# Mutations in a minibinder against a Streptomyces protein

The target was a pyridoxamine 5'-phosphate oxidase family protein from an unclassified Streptomyces.

Target sequence: MPTDDDRALQLLTSVPFGRVTTSMRAMPFVAPARHFVGADSVVLRMHKGLGYHRACGGSVVTYSADNFGSGERNLWSVQCTGTAQLTAPTPRETALFEAEPQPLQVDSEPFEPVYLRLVPQFVIVHTLDYAVERQVRHAASTII

Starting minibinder sequence: SSRRMRLFMRQLLYILGRMVPSDEDAYRAFEQRMMDLLENNPGLSDEELYRRFLRYFEETFGRPPDEKLRKLVEAFFRN

Co-folded model of the target and the binder:
């Protein structure tokens, strides 16, 4: 389990986006986010406009990301589940978010950022290996 | 801690690879050099990391960072 946690966080550093999933009375909803990873948390930037941040704040959510569509032969999917809180990014996290353009619009509305911090309580890594001829099972873990 | 800095460095380097026109070999050499620095020197201060980043960047790419990247690097290391 500690090895999976470390691997999951390292894999998340190699891709920019993921999806926040939460469930309210058996109805799941999914929202895209830009993320950055710290040692003990993941900070997410989401669009404020549909109010999903309010459903996520103080709640257990799952954040997921993958390298599907990367062109790599060894694919992975990471799921991090834990409590999310509305937050402000630290100065270092702010520098990272501001280094890249943000969306102009989300669903035809002006982008309004809101931030969540997820402290992972449980992580899962799935792999889909299309290149196993070599001794490279551990090579998929070196992507991060 | 050093684990936290390594995670943040990978994410800074990811952004750099999208900001700086360079060939793949130059980017990978810079990335490797910065990650090796962290691995071999876990006690370096943020100020020393900043100075090493600027020096290694110029050594690798033949020029200092442009204004946008310089501001990012300053904000990242010199909160």
């Amino acid at each position: 389990m500690p090895t999976d946690d470390d691997r999951a966080l390292q894999l998340l550093t190699s891709v920019p986006f993921g999806r926040v999933t939460t469930s309210m009375r058996a109805m799941p909803f999914v929202a895209p986010a830009r993320h950055f990873v710290g040692a003990d948390s993941v900070v997410l930037r989401m669009h404020k406009g549909l109010g999903y941040h309010r459903a996520c704040g103080g709640s257990v959510v799952t954040y997921s990301a993958d390298n599907f569509g990367s062109g790599e032969r060894n694919l992975w999917s990471v799921q991090c589940t834990g409590t999310a809180q509305l937050t402000a990014p630290t100065p270092r996290e702010t520098a990272l978010f501001e280094a890249e353009p943000q969306p102009l619009q989300v669903d035809s509305e002006p982008f309004e950022p809101v931030y969540l911090r997820l402290v992972p309580q449980f992580v899962i890594v799935h792999t889909l290996d299309y290149a196993v001829e070599r001794q490279v099972r551990h090579a998929a873990s070196t992507i991060i | 801690s050093s684990r936290r800095m390594r995670l943040f460095m990978r994410q800074l380097l990811y952004i750099l690879g999208r900001m700086v026109p360079s060939d793949e070999d130059a980017y990978r050499a810079f990335e490797q050099r910065m990650m090796d620095l962290l691995e071999n020197n876990p006690g370096l201060s943020d100020e020393e990391l900043y100075r090493r980043f600027l020096r290694y960047f110029e050594e690798t790419f033949g020029r200092p960072p442009d204004e946008k990247l310089r501001k990012l690097v300053e904000a990242f290391f010199r909160n």

All structures and binding outcomes described here were predicted computationally, and none was measured.

## Hydrophobic residues of helix 1

With glutamate in place of Leu12, in the binder's first helix, predicted affinity was lower than for the starting design, which remained the reference. Leu12 had rested against target Leu96, and the variant could not be placed on the target with confidence. A carboxylate is costly to remove from water and probably suited this nonpolar spot poorly.

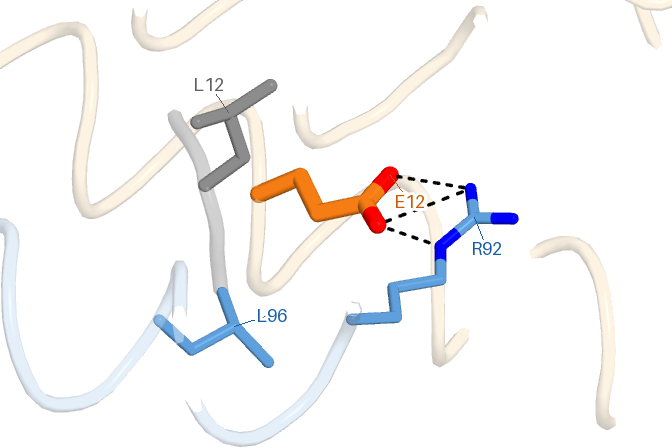
Glutamate in place of binder Leu12, with the old side chain in gray, the new one in orange, and target Arg92 and Leu96 in blue. Throughout, dashed lines are the polar contacts of just the one model drawn; the description keeps to bonds found in a majority of the models.

Alanine in place of Ile15, one turn along the helix, was predicted to impair binding. The isoleucine had fitted among target Phe36, Leu96, Ala99 and Glu100, whereas the variant had no reliable bound arrangement. A lone methyl group was probably too small to fill that space.

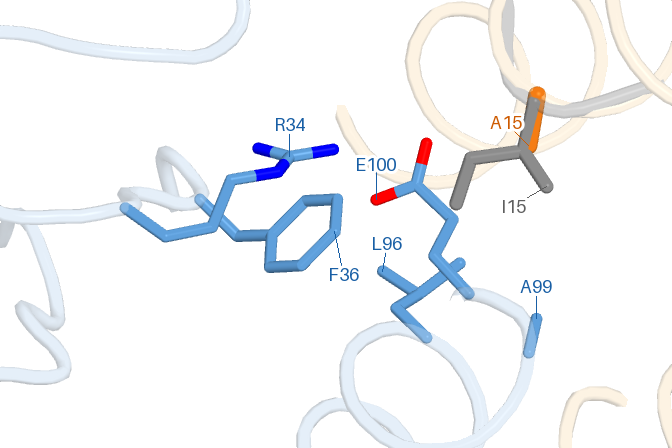
Alanine in place of binder Ile15, overlaid on the reference pose, with target Arg34, Phe36, Leu96, Ala99 and Glu100.

## The rim of the interface

Phenylalanine in place of Tyr14, on helix 1, left predicted affinity about the same, and tyrosine was retained. Both rings lay against target Pro16, suggesting that the hydroxyl added little. Binder Arg4 lost its contact with target Ala39 at no evident net cost.

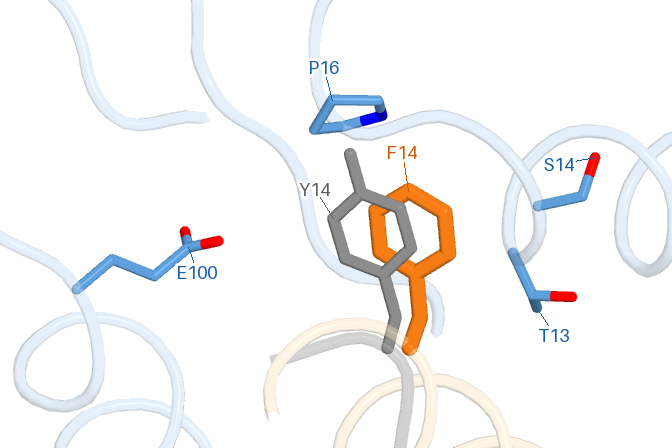
Phenylalanine in place of binder Tyr14, beside target Thr13, Ser14, Pro16 and Glu100.

The variant with serine in place of Asn79, in the binder's C-terminal loop, was expected to bind about as well as the reference and was not adopted. Either small polar residue touched target Pro91, so this contact did not appear to require an amide.

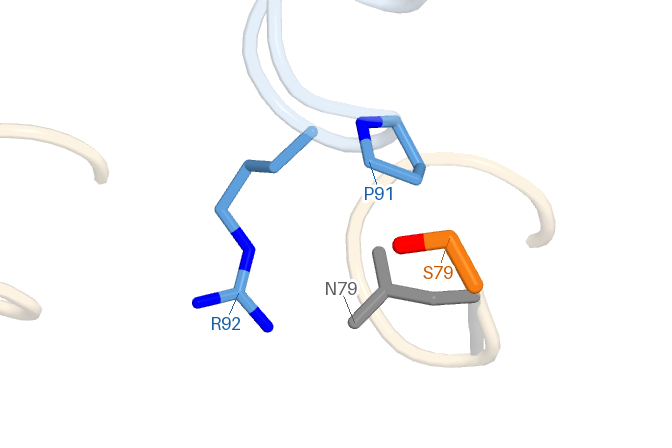
Serine in place of binder Asn79, near target Pro91 and Arg92.

Lysine in place of Arg10, on helix 1, made no appreciable difference to predicted binding, and the reference stayed as it was. Arginine had only grazed target Thr13, and lysine made similarly faint contact with target Gln10 and Thr13. The exchange preserved the charge at a marginal position, which probably explained its neutrality.

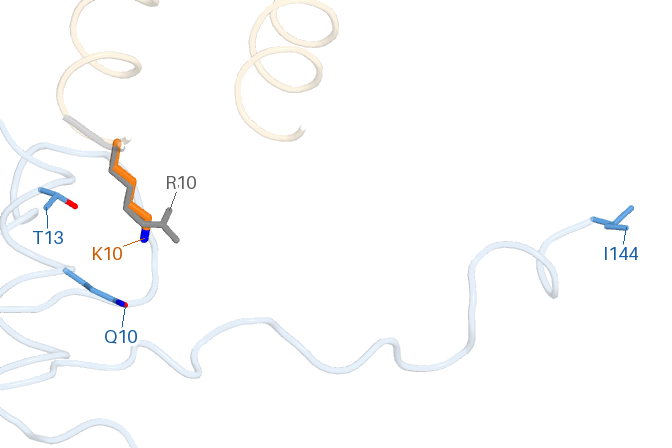
Lysine in place of binder Arg10, with target Gln10, Thr13 and Ile144.

Arginine in place of Tyr14 was predicted to improve binding, and this variant became the reference. The ring's contact with target Pro16 gave way to a hydrogen bond to the backbone of target Thr13 and packing against target Ser14. Arginine's long side chain can donate hydrogen bonds to exposed carbonyls, which apparently served better here than either aromatic ring. The predicted gain came even though binder Arg18 now lay near another positive charge, target Arg34.

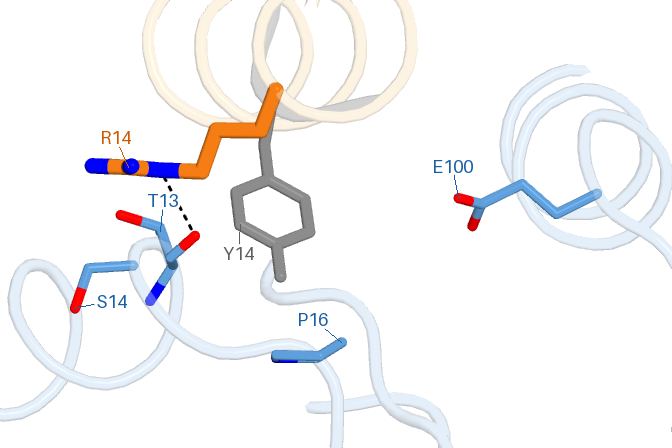
Arginine in place of binder Tyr14, beside target Thr13, Ser14, Pro16 and Glu100.

Glycine in place of Ala75, on the binder's fourth helix, gave a predicted gain and was carried forward alongside Arg14. Alanine had brushed target Ala95, and glycine made only glancing contact with target Pro91, Arg92 and Ala95. These contacts did not explain the result. Glycine usually destabilizes a helix, but removing the methyl group may have let the two surfaces settle together more easily.

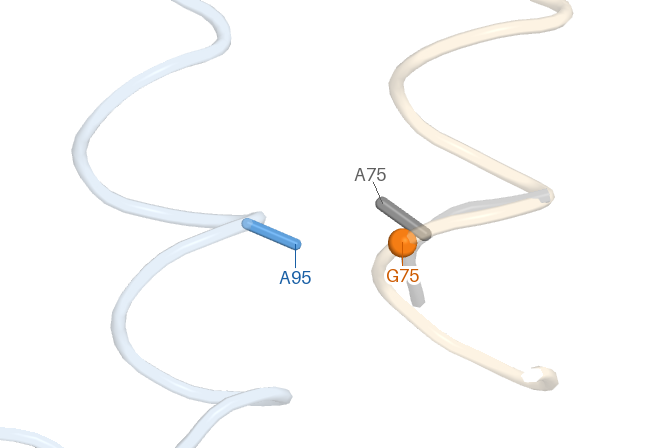
Glycine in place of binder Ala75, opposite target Ala95.

## Salt bridges from helices 1 and 3

Tyrosine in place of Arg4, near the start of helix 1, produced a large predicted loss. In the current reference, Arg4 formed a salt bridge with target Asp40, while the variant yielded no trustworthy model of the complex. A bulky, rigid ring may have been hard to accommodate against this target loop.

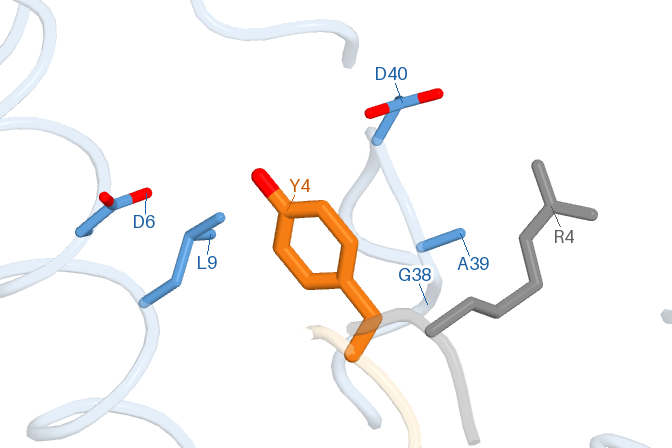
Tyrosine in place of binder Arg4, with target Asp6, Leu9, Gly38, Ala39 and Asp40.

With glutamine in place of Arg18, at the far end of helix 1, the design was expected to be a weaker binder. Arginine had paired with target Glu100, but glutamine found no lasting partner. Binder Ile15 also lost contact with target Ala99, while binder Arg4 gained contact with target Ala39. The salt bridge was apparently worth more than relief from any repulsion by target Arg34.

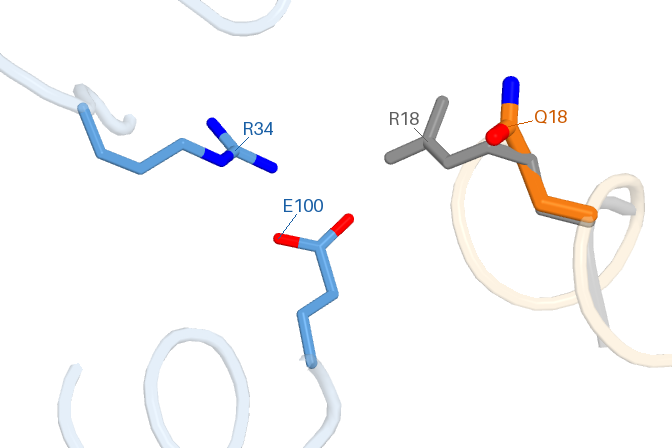
Glutamine in place of binder Arg18, near target Arg34 and Glu100.

Asparagine in place of Asp46, on the binder's third helix, lowered predicted affinity. Aspartate had formed a salt bridge with target Arg92, which asparagine scarcely reached. Because the two side chains are nearly the same size, the negative charge was the likely source of the difference.

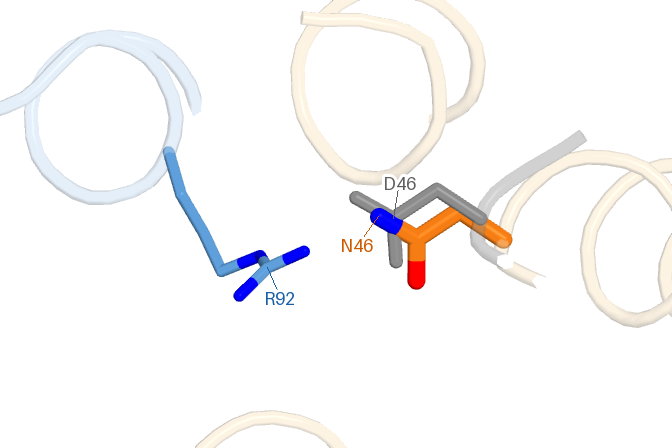
Asparagine in place of binder Asp46, facing target Arg92.

## The target-facing sides of helices 4 and 1

Glutamine in place of Gly75 brought a predicted loss, so glycine stayed. Whereas glycine had hardly engaged the target, glutamine hydrogen-bonded to the backbone of target Pro91 and lay against target Ala95. The added contacts thus did not account for the outcome. Together with the alanine comparison, the result suggested that this part of helix 4 fitted best with minimal bulk.

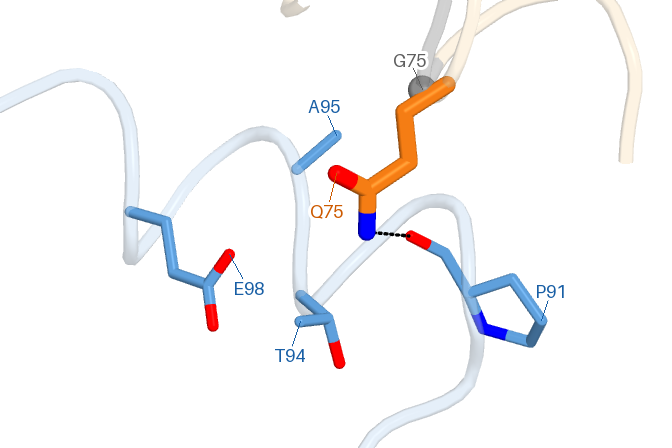
Glutamine in place of binder Gly75, with target Pro91, Thr94, Ala95 and Glu98.

The variant with methionine in place of Gln11, midway along helix 1, was expected to be a much weaker binder. Glutamine had nestled against target Thr13, Phe36 and Val37 and hydrogen-bonded to the Val37 backbone. The variant's position on the target was uncertain. Methionine has a similar length but lacks the amide, which pointed to the bond with the target strand as an important anchor.

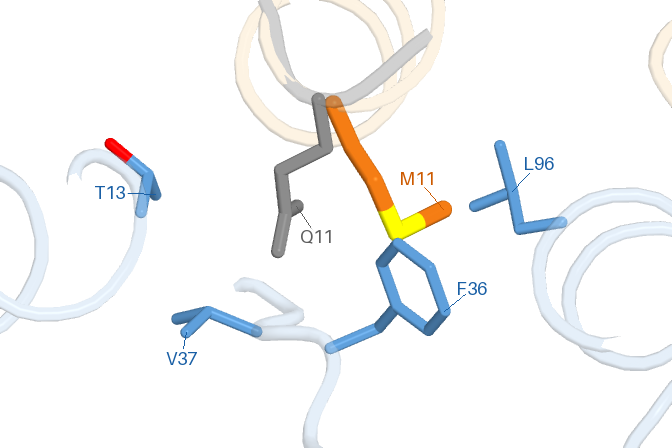
Methionine in place of binder Gln11, overlaid on the reference pose, with target Thr13, Phe36, Val37 and Leu96.

Tryptophan in place of Arg3, at the start of helix 1, was predicted to impair binding severely. The arginine's salt bridge with target Asp6 was reduced to a light touch from the indole ring. Loss of the charge pair was a plausible cause, although the ring's bulk may also have contributed.

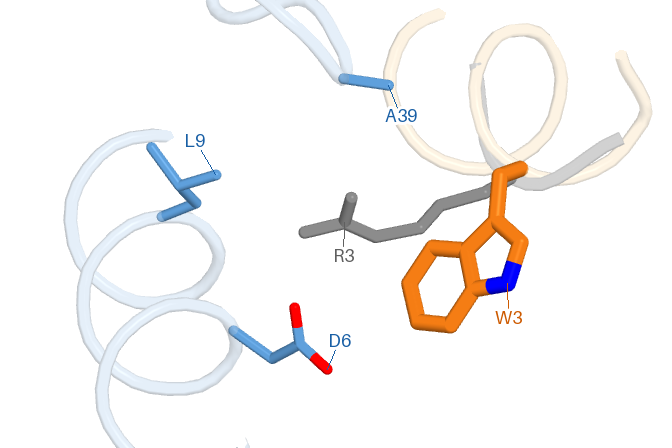
Tryptophan in place of binder Arg3, near target Asp6, Leu9 and Ala39.

With leucine in place of Ile15, predicted affinity was much lower. Leucine still met target Phe36, Leu96 and Glu100 but no longer reached Ala99. Elsewhere, target Ala39 lost contact with binder Leu7 and gained it with binder Arg4. These modest shifts only partly explained so large an effect. Since alanine had also been unfavorable, the site seemed to need both the volume of isoleucine and its branching close to the backbone.

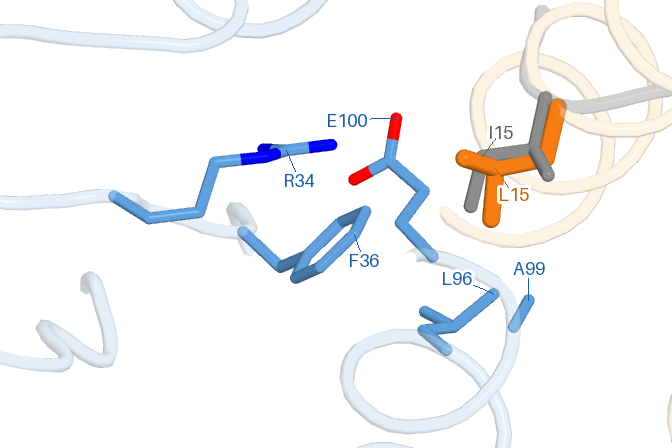
Leucine in place of binder Ile15, among target Arg34, Phe36, Leu96, Ala99 and Glu100.

Serine in place of Arg4 gave a large predicted gain and joined Arg14 and Gly75 in the reference. The salt bridge with target Asp40 disappeared, and serine instead sat against target Ala39 and hydrogen-bonded to its backbone. Binder Arg3 also gained contact with target Ala39, as did binder Leu7 with target Leu9 and Gln10. A short polar side chain probably allowed this end of helix 1 to seat more closely than arginine or tyrosine did.

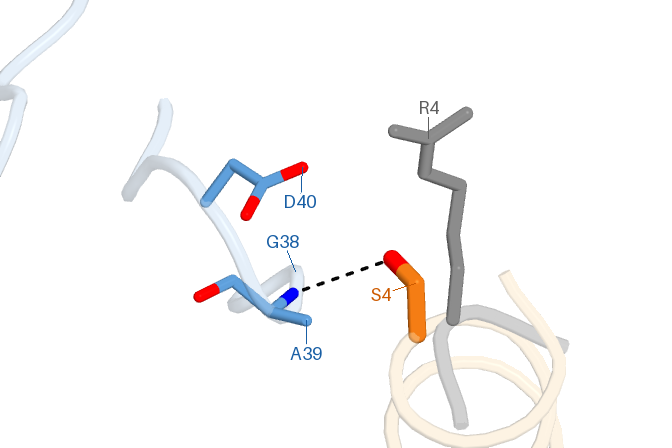
Serine in place of binder Arg4, beside target Gly38, Ala39 and Asp40.

## Leucines behind and within the interface

Valine in place of Leu13, on helix 1, was predicted to impair binding relative to the new reference. Neither residue made persistent contact with the target, but binder Leu72 lost its contact with target Leu96. The effect was presumably indirect: valine is shorter and less favorable in helices, and may have altered the binder's internal packing.

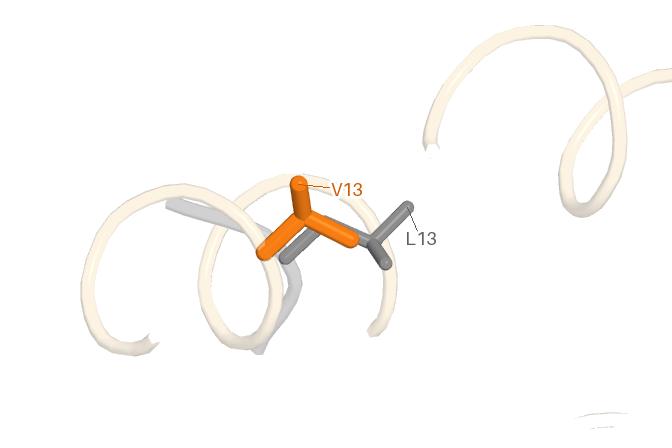
Valine in place of binder Leu13, with no target residue near enough to be shown.

Lysine in place of Leu72, on helix 4, led to a large predicted loss. Leucine had covered target Ala95, Leu96 and Ala99, whereas lysine merely skimmed Ala99. On helix 1, Ser4 lost its hydrogen bond to target Ala39, and Leu7 parted from target Leu9 and Gln10. A charged group probably matched the nonpolar patch poorly and disturbed the seating of the whole binder.

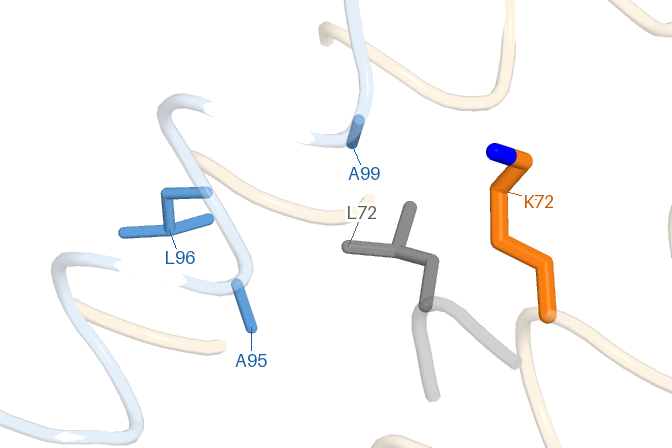
Lysine in place of binder Leu72, opposite target Ala95, Leu96 and Ala99.

With tryptophan in place of Leu72, the design was expected to be a far weaker binder. Of leucine's partners, the ring retained only target Ala99, and binder Ser4 and Leu7 lost the same contacts as in the lysine variant. New interactions, including binder Phe76 against target Ala95 and a hydrogen bond from binder Arg3 to the backbone of target Ala39, did not compensate. Hydrophobicity alone seemed insufficient without a suitable size and shape.

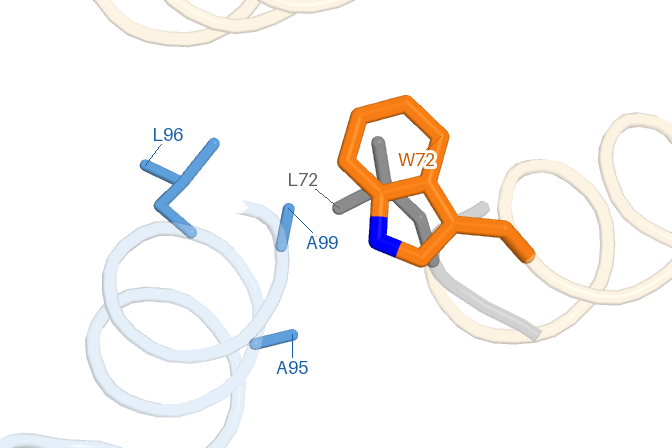
Tryptophan in place of binder Leu72, opposite target Ala95, Leu96 and Ala99.

## The target loop around Ala39

Aspartate in place of Ser4 left predicted affinity essentially unchanged, and serine was kept. Aspartate reproduced both the packing against target Ala39 and the hydrogen bond to its backbone, although binder Leu7 lost contact with target Gln10 and Thr13. This suggested that a short side chain able to bond to the loop mattered more than whether it was neutral or negative.

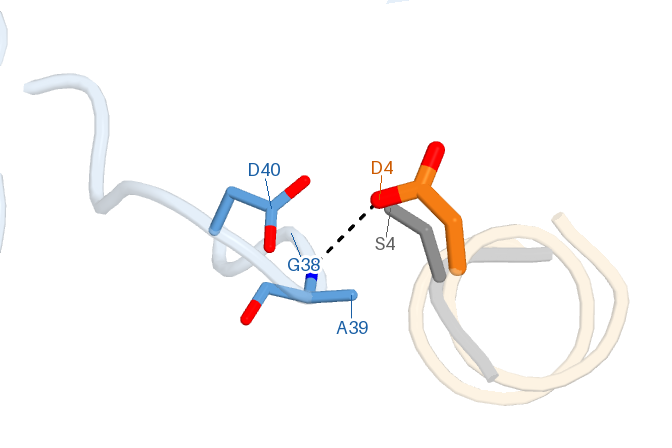
Aspartate in place of binder Ser4, beside target Gly38, Ala39 and Asp40.

## The interface as a whole

The best design carried three mutations: serine in place of Arg4, arginine in place of Tyr14 and glycine in place of Ala75. It was expected to be a much stronger binder than the starting design, and its interface was modelled with confidence.

Final sequence: SSRSMRLFMRQLLRILGRMVPSDEDAYRAFEQRMMDLLENNPGLSDEELYRRFLRYFEETFGRPPDEKLRKLVEGFFRN

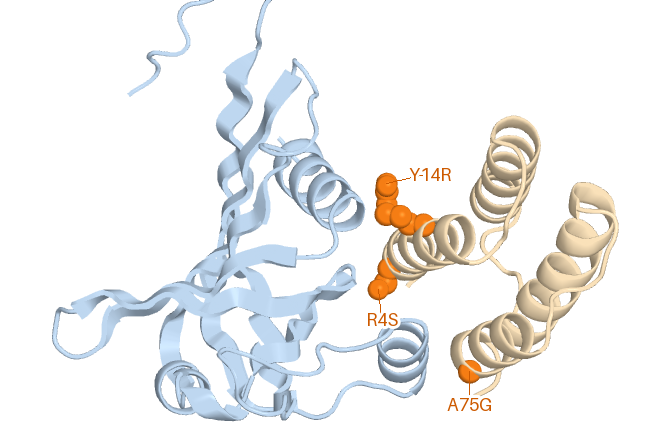
The final complex, with the target in pale blue, the binder in pale orange and the side chains that differ from the start as orange spheres.

The predictions favored a closely fitted hydrophobic center around target Leu96, formed by binder Phe8, Leu12, Ile15, Leu72 and Phe76. Isoleucine was preferred at position 15 and leucine at positions 12 and 72, with Leu13 apparently providing support from within the binder. The two phenylalanines and binder Leu7 also lay against the target, but were never varied.

Around that center, the predictions favored hydrogen bonds to the target backbone: from binder Gln11 to target Val37, from binder Arg14 to target Thr13, and from serine or aspartate at binder position 4 to target Ala39. They also favored keeping the charges of binder Arg3, Arg18 and Asp46 opposite target Asp6, Glu100 and Arg92, respectively. Glycine was preferred at binder position 75, while positions 10 and 79 tolerated conservative mutations. The changes to avoid were adding charge to the hydrophobic center, reshaping the side chains at positions 15 and 72, placing bulk at positions 4 and 75, removing the Gln11 amide, and neutralizing those salt bridges.